Scientist: The target is the double-stranded RNA-binding domain of ribonuclease 3 from Streptococcus mutans serotype c: DYKTALQELLQVDGDVLIDYEVLKESGPAHAKCFEVAVSMNHEKLSSGTGKSKKLAEQEAAKNALEKLQR

The starting binder is an antibody Fv: VH: QVQLQQSGPRLVRPSQTLSLTCAISGDSITNPISTWSWIRQSPSRGLEWLGRTLVRLKRVNDYAVSVKSRITVNPDTSRNQFTLQLNSVTPEDTALYYCARVRINLWGDNREVDYWGQGTLVTVSS VL: QSALTQPASVSGSPGQSITISCTGTSSDIGRGGYVSWYQQHPDKAPKVLLYEVSKRPSGVSSRFSGSKSGNTASLTISGLQAEDQADYHCSSEDKNGHTVFGGGTKLTVL

In silico complex, binder last:
Amino acid sequence: DYKTALQELLQVDGDVLIDYEVLKESGPAHAKCFEVAVSMNHEKLSSGTGKSKKLAEQEAAKNALEKLQR
Amino acid sequence: QVQLQQSGPRLVRPSQTLSLTCAISGDSITNPISTWSWIRQSPSRGLEWLGRTLVRLKRVNDYAVSVKSRITVNPDTSRNQFTLQLNSVTPEDTALYYCARVRINLWGDNREVDYWGQGTLVTVSS
Amino acid sequence: QSALTQPASVSGSPGQSITISCTGTSSDIGRGGYVSWYQQHPDKAPKVLLYEVSKRPSGVSSRFSGSKSGNTASLTISGLQAEDQADYHCSSEDKNGHTVFGGGTKLTVL
């Protein structure tokens, strides 16, 4: 679970606020596309897209992890 | 506001170890979205990234190929500092040394140096 | 032997526009948005001028603009001012995640 892994990585030195925000919702009702950003202490880290908010959040977390692990 | 304060000797003899320290204020060395680098500058080679420390990850020893056999960059989490040690120096290591914060940017896969130390001119000479 | 190639010097007169090039490879500049530019005045540390090819940090004049085509990035300074006289450095990130720099360009404002 990418959201859980990101939380563990970001909170290694103590509690931080991690939140997900829908940036854009597009497409017809039967083919919605969501873009979601993940932030740490109100600083945006990455975004992701998906056919549901949950999937977009997982993609945002995955993208953030990849940036942080390089 | 983030500040990086450097310290260390300015004259080092050939074959000895160059050691510098960078003290961090306004951010934490364990900040998961920051990495901490050493960069040097000389007239002949310009700016040259030397290496970094990634305290929050188990990836260590991420050093430039040109110096990787001689360099160590160590974090000191208790003092919120990190150090550079460059072994077996020659006069070609004479340069202005900077410590630096490198930040992961939003929406892109870019790393820029957004804060630099004041610089330490290290001369390697007999 | 810088990883990225910049001209050693460029010059211009106040009010003119100048462009500084930065050429790398498909392994760095050609990979995507991995281009930053730094301005360095004498006896001072470099300061970020542009990142992600063309983005300006808060406080950086819109006279500074950036672009990239293939393996070459460009910094353009329009409306040249005396205070723009400085060294300019480009940087990118190589495929191993290491920062690479150009050799630097000295801009003289005549």

Where do they meet?

Colleague: Every structure and binding outcome here is predicted rather than measured. H: and L: mark the antibody's heavy and light chains, each numbered sequentially, and target residues have no prefix.

CDR-H1 sits by L10, D13, M40 and L68, and CDR-H2 by L9 and the target's C-terminal end. In CDR-H3, H:L106 and H:W107 lie along the strand from K44 to S47, while H:R111 hydrogen-bonds to the K67 backbone. H:D109 and L:E93 form salt bridges with R70.

Scientist: Is H:L106D with H:W107L an upgrade over the starting design?

Colleague: No, it's a large predicted downgrade. The original leucine rests on K44 and L45, and the tryptophan spreads across L23, A37, K44, S46 and S47. The mutant cannot be placed reliably on the target. Adding a charge and removing a broad ring probably spoils that packing, though the effects can't be separated.

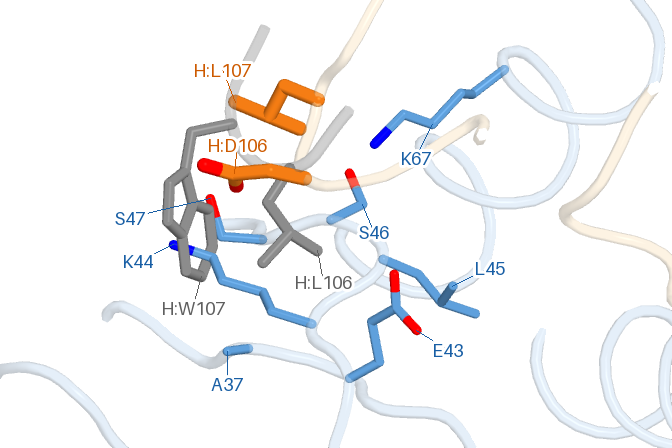
H:W107L and H:L106D near A37 and K44 to S47, with old side chains gray, new ones orange and target residues blue. Only one of the repeated predictions is pictured each time, with dashes for its possible hydrogen bonds; the text follows the consensus of the predictions, so the two can differ.

Scientist: Does H:I33L with L:S54T improve affinity?

Colleague: Yes, predicted affinity improves greatly, and this becomes the working design. In CDR-H1, H:I33 touches M40 and L68, whereas leucine keeps only M40. Position L:54, in CDR-L2, has no lasting contact either way. Elsewhere, H:W107 gains a backbone-to-backbone hydrogen bond with L45. The antibody may settle better against the strand, but neither mutation can take sole credit.

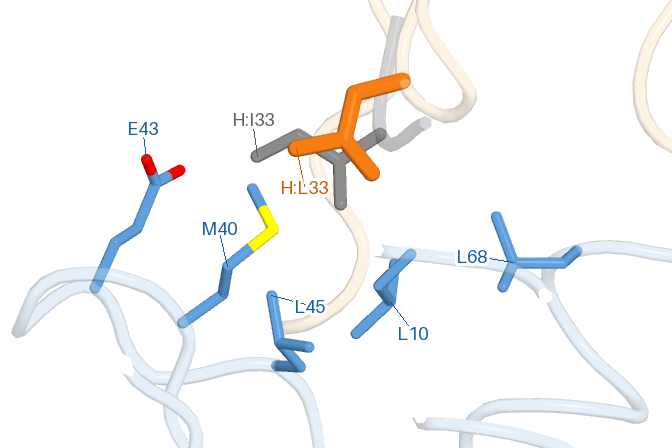
H:I33L among L10, M40, L45 and L68.

Scientist: Would H:V60L be preferred over the working design?

Colleague: No, neither is predicted to bind better, so valine stays. This CDR-H2 position has no persistent contact with either residue, so the extra carbon presumably has nothing on the target to pack against.

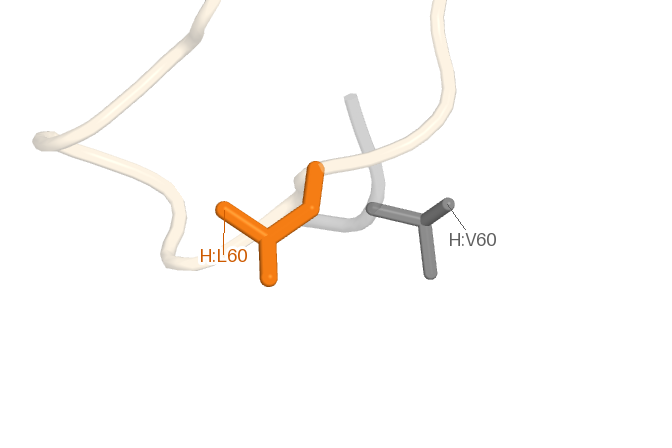
H:V60L, with no target residue near enough to show.

Scientist: Is L:N96Y an upgrade?

Colleague: No, it's a sideways move in the predictions, and isn't kept. The CDR-L3 asparagine only grazes R70, and tyrosine does the same despite its larger ring.

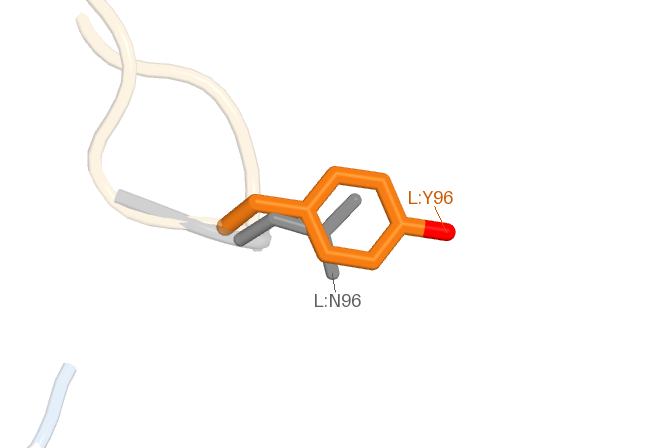
L:N96Y, with no target residue within drawing range.

Scientist: Tell me whether H:L57F improves affinity.

Colleague: Yes, computed affinity improves, and the mutation joins the working design. In CDR-H2, leucine lies against L9 and Q69, while phenylalanine lies against L9 and L68. H:R111 also gains a hydrogen bond to the L68 backbone and stops packing against R70. The ring plausibly suits these helical leucines, at least in this version of the antibody.

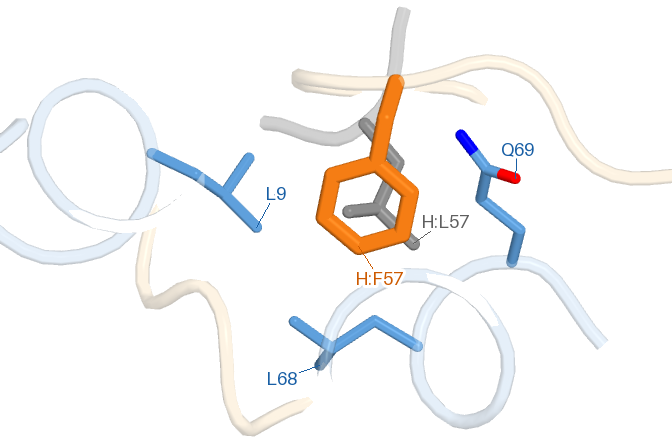
H:L57F beside L9, L68 and Q69.

Scientist: Would H:S28T with H:G108L be preferred for engaging the target?

Colleague: Yes, it's expected to bind better, and both mutations carry forward. In CDR-H1, serine only brushes D13, whereas threonine hydrogen-bonds to it, perhaps because its branched side chain steadies the hydroxyl. Position H:108 makes no stable contact before or after, although replacing glycine could restrict CDR-H3. H:R111 trades its L68 bond for renewed packing against R70, and the L:D94 backbone gains a hydrogen bond to R70. Either mutation could be responsible.

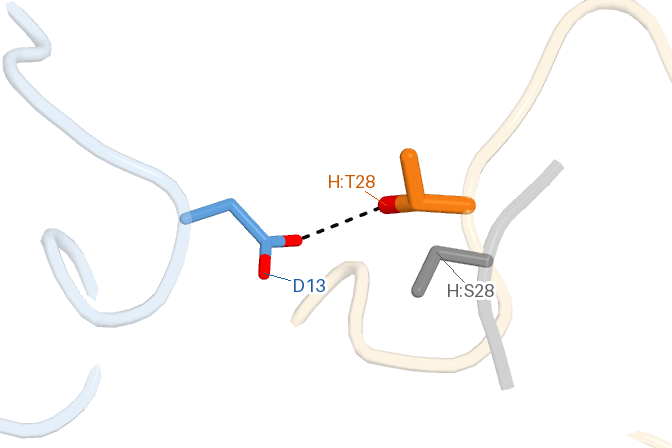
H:S28T next to D13.

Scientist: Is H:P32G with L:G97Q an upgrade?

Colleague: No, it's a large predicted downgrade, and the pair is dropped. The CDR-H1 proline rests on L10, while glycine merely skims L68. Position L:97, in CDR-L3, scarcely reaches R70 either way. R70 loses its salt bridge with L:E93 and its packing with H:R111, though it also escapes the like charge of L:R31. Glycine may loosen a loop that proline holds in shape, or glutamine may disturb CDR-L3.

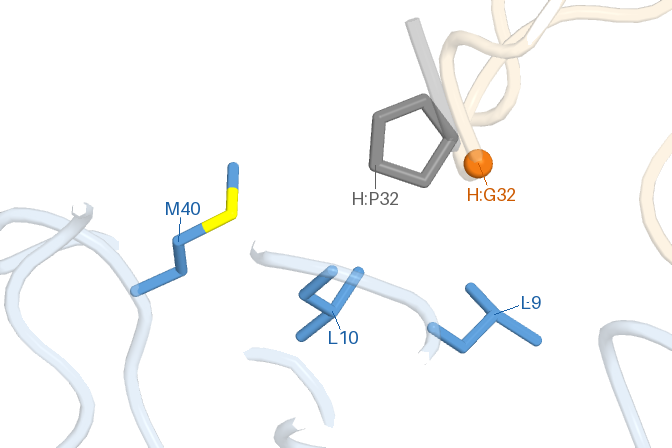
H:P32G near L9, L10 and M40.

Scientist: Does going back to leucine with H:F57L improve affinity?

Colleague: No, predicted affinity is steady, and phenylalanine stays. In the current working design the ring touches L9, L68 and Q69, while leucine keeps only Q69. Meanwhile H:T30 gains packing against D13, and H:R56 a hydrogen bond to the L68 backbone. These may compensate, so the ring's earlier advantage seems to depend on its surroundings.

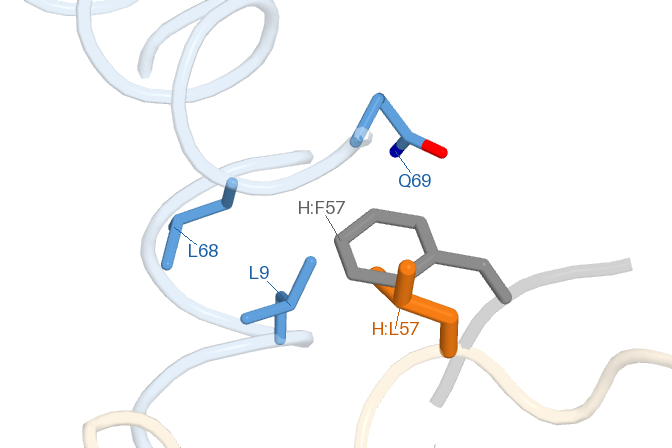
H:F57L beside L9, L68 and Q69.

Scientist: Would H:F57L be preferred when paired with L:K95I?

Colleague: No, neither this nor the working design is expected to bind better, so nothing changes. Leucine keeps L68 and Q69 but loses L9. In CDR-L3, lysine hardly meets R70, whereas isoleucine hydrogen-bonds to it through its backbone. That new bond brings no evident net benefit.

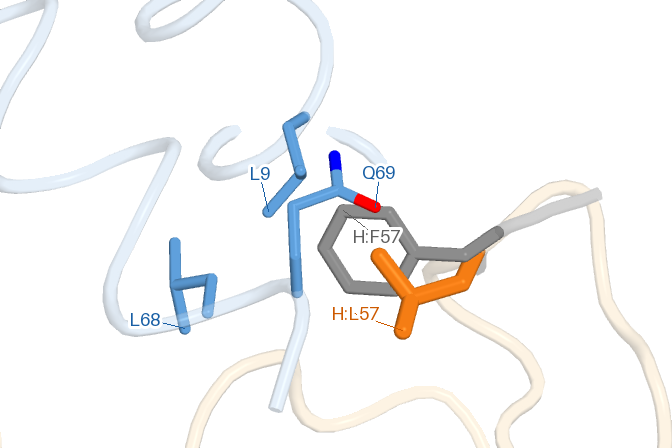
H:F57L in the paired design, with L9, L68 and Q69.

Scientist: Is H:W107N an upgrade?

Colleague: No, it's a large computed downgrade, so tryptophan stays. It covers K44 through S47 and pairs its backbone with that of L45. Asparagine makes backbone hydrogen bonds to K44 and K67 instead, but the packing is gone, as is the bond from L:D94 to R70. As a lone mutation, this suggests that the strand needs a broad side chain against it, which backbone bonds don't replace.

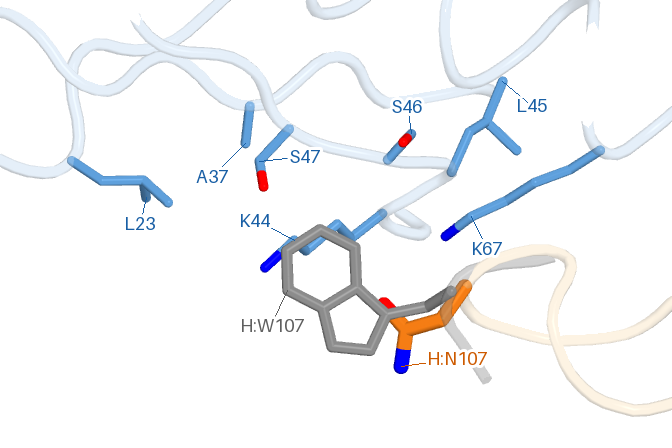
H:W107N with L23, A37, K44 to S47 and K67.

Scientist: Does H:R56H with H:R111N improve affinity?

Colleague: No, modelled affinity drops sharply, and both arginines stay. In CDR-H2, H:R56 leans on L9, and histidine moves to V12. H:R111 bonds to the K67 backbone and lies against R70, while asparagine holds neither, probably for lack of reach. H:R59 gains packing against R70, but H:R52 loses its bond to the R70 backbone, H:L106 leaves A64 and H:D109 leaves K67. The disruption is broad, and either mutation may contribute.

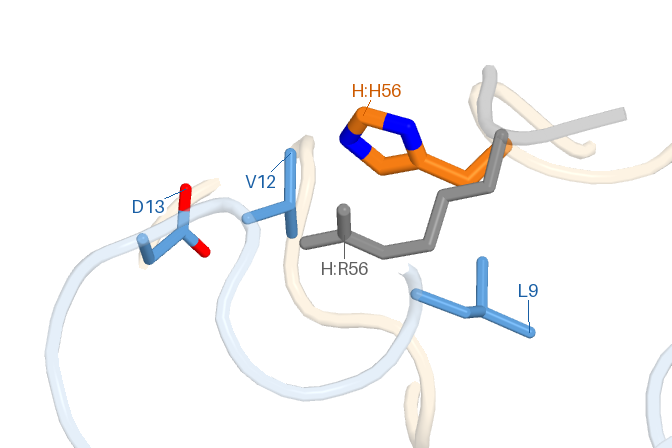
H:R56H near L9, V12 and D13.

Scientist: Would H:R111P alone be preferred?

Colleague: No, the working design is predicted to bind far better and is retained. The mutant has no dependable placement, so its contacts can't be read. Arginine can donate a hydrogen bond to the K67 backbone near the helix end, which apparently outweighs sitting beside the positive R70. Proline can't donate one, and may also bend CDR-H3.

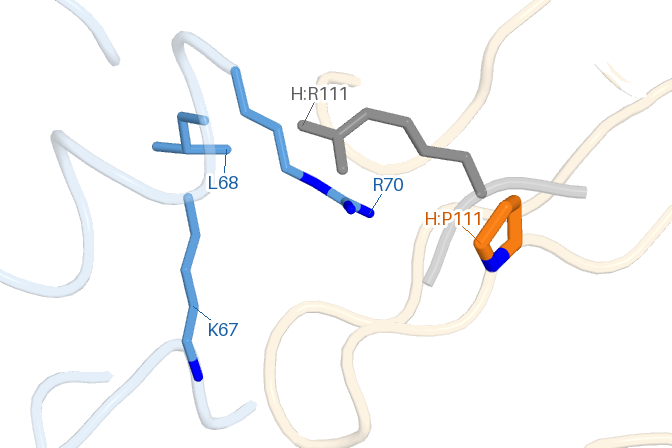
H:R111P with K67, L68 and R70.

Scientist: Is H:W107H with H:R111Q an upgrade?

Colleague: No, it's a large predicted downgrade, and is set aside. The original residues hold the strand and the helix end, and the new complex is too uncertain to assign contacts. Histidine offers a smaller, more polar ring, and glutamine a shorter, neutral hydrogen-bond donor, so both holds may weaken together.

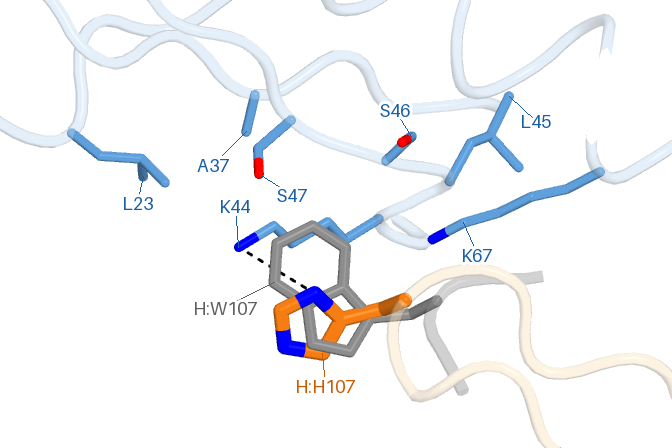
H:W107H near L23, A37 and K44 to S47.

Scientist: Tell me whether H:W107F with L:E93N improves affinity.

Colleague: No, predicted affinity drops, though less than in the other designs that replace H:W107, and neither mutation is kept. Phenylalanine preserves packing against K44 and L45 and the L45 backbone bond, but loses S46 and S47. In CDR-L3, neutral asparagine gives up the salt bridge to R70. A hydrophobic ring may partly stand in for tryptophan, but the cost can't be divided between the mutations.

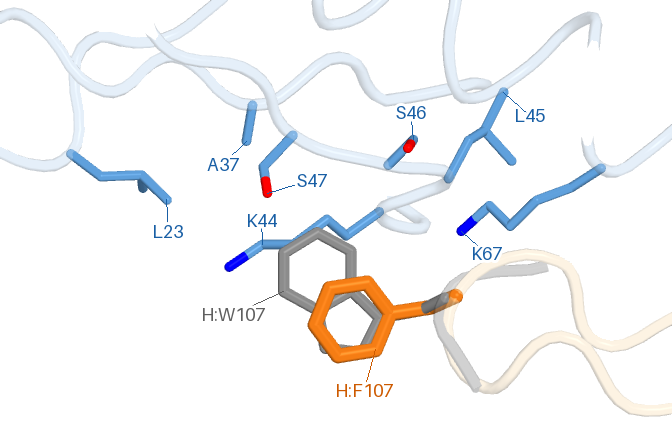
H:W107F alongside K44 to S47, with L23 and A37.

Scientist: Would H:T28A with H:R111L be preferred?

Colleague: No, the working design is expected to bind far better, and it stands. Alanine lacks the hydroxyl that bonds to D13, and leucine keeps none of arginine's hold on K67 and R70. H:W107 picks up A37 and L:R31 no longer sits near R70, but H:L106 loses A64 and H:D109 loses K67. Nonpolar side chains can't supply these hydrogen bonds, which plausibly explains the combined result.

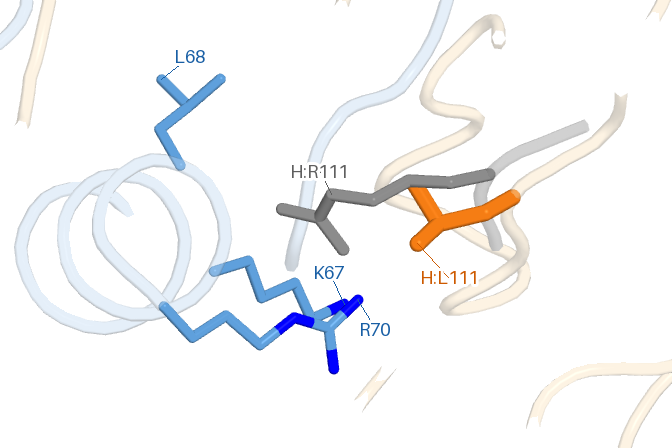
H:R111L beside K67, L68 and R70.

Scientist: Which design comes out best overall?

Colleague: The one carrying H:S28T, H:I33L, H:L57F, H:G108L and L:S54T. It has a confidently modelled interface and is predicted to bind far better than the start: VH: QVQLQQSGPRLVRPSQTLSLTCAISGDTITNPLSTWSWIRQSPSRGLEWLGRTLVRFKRVNDYAVSVKSRITVNPDTSRNQFTLQLNSVTPEDTALYYCARVRINLWLDNREVDYWGQGTLVTVSS VL: QSALTQPASVSGSPGQSITISCTGTSSDIGRGGYVSWYQQHPDKAPKVLLYEVTKRPSGVSSRFSGSKSGNTASLTISGLQAEDQADYHCSSEDKNGHTVFGGGTKLTVL

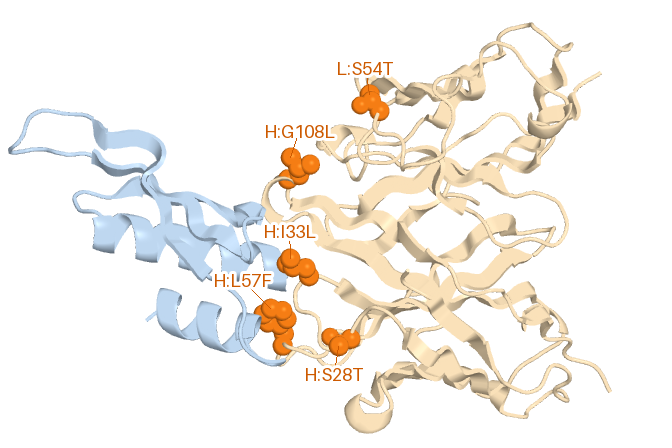
The whole final complex, with the target pale blue, the binder pale orange and side chains that differ from the start as orange spheres.

Scientist: What does this target want from a binder?

Colleague: The predictions most clearly favor two CDR-H3 residues: tryptophan at H:107, covering the K44 to S47 strand, and arginine at H:111, reaching the K67 backbone. Nearby, hydrophobic H:L106 lies against L45 and the C-terminal helix, and acidic H:D109 and L:E93 pair with R70, though none of these is tested alone.

In CDR-H1, the favored design has hydroxyls at H:28 and H:30 for D13, proline at H:32 against L10 and leucine at H:33 against M40, with support only from contacts and paired mutations. H:57 accepts either hydrophobic residue tried, with phenylalanine ahead in just one setting.

The predictions argue against shrinking H:W107 or replacing H:R111 and, less directly, against a charge at H:106, glycine at H:32 or neutralizing L:E93. Extra bulk at H:60 or L:96, where the target is largely out of reach, brings no predicted gain.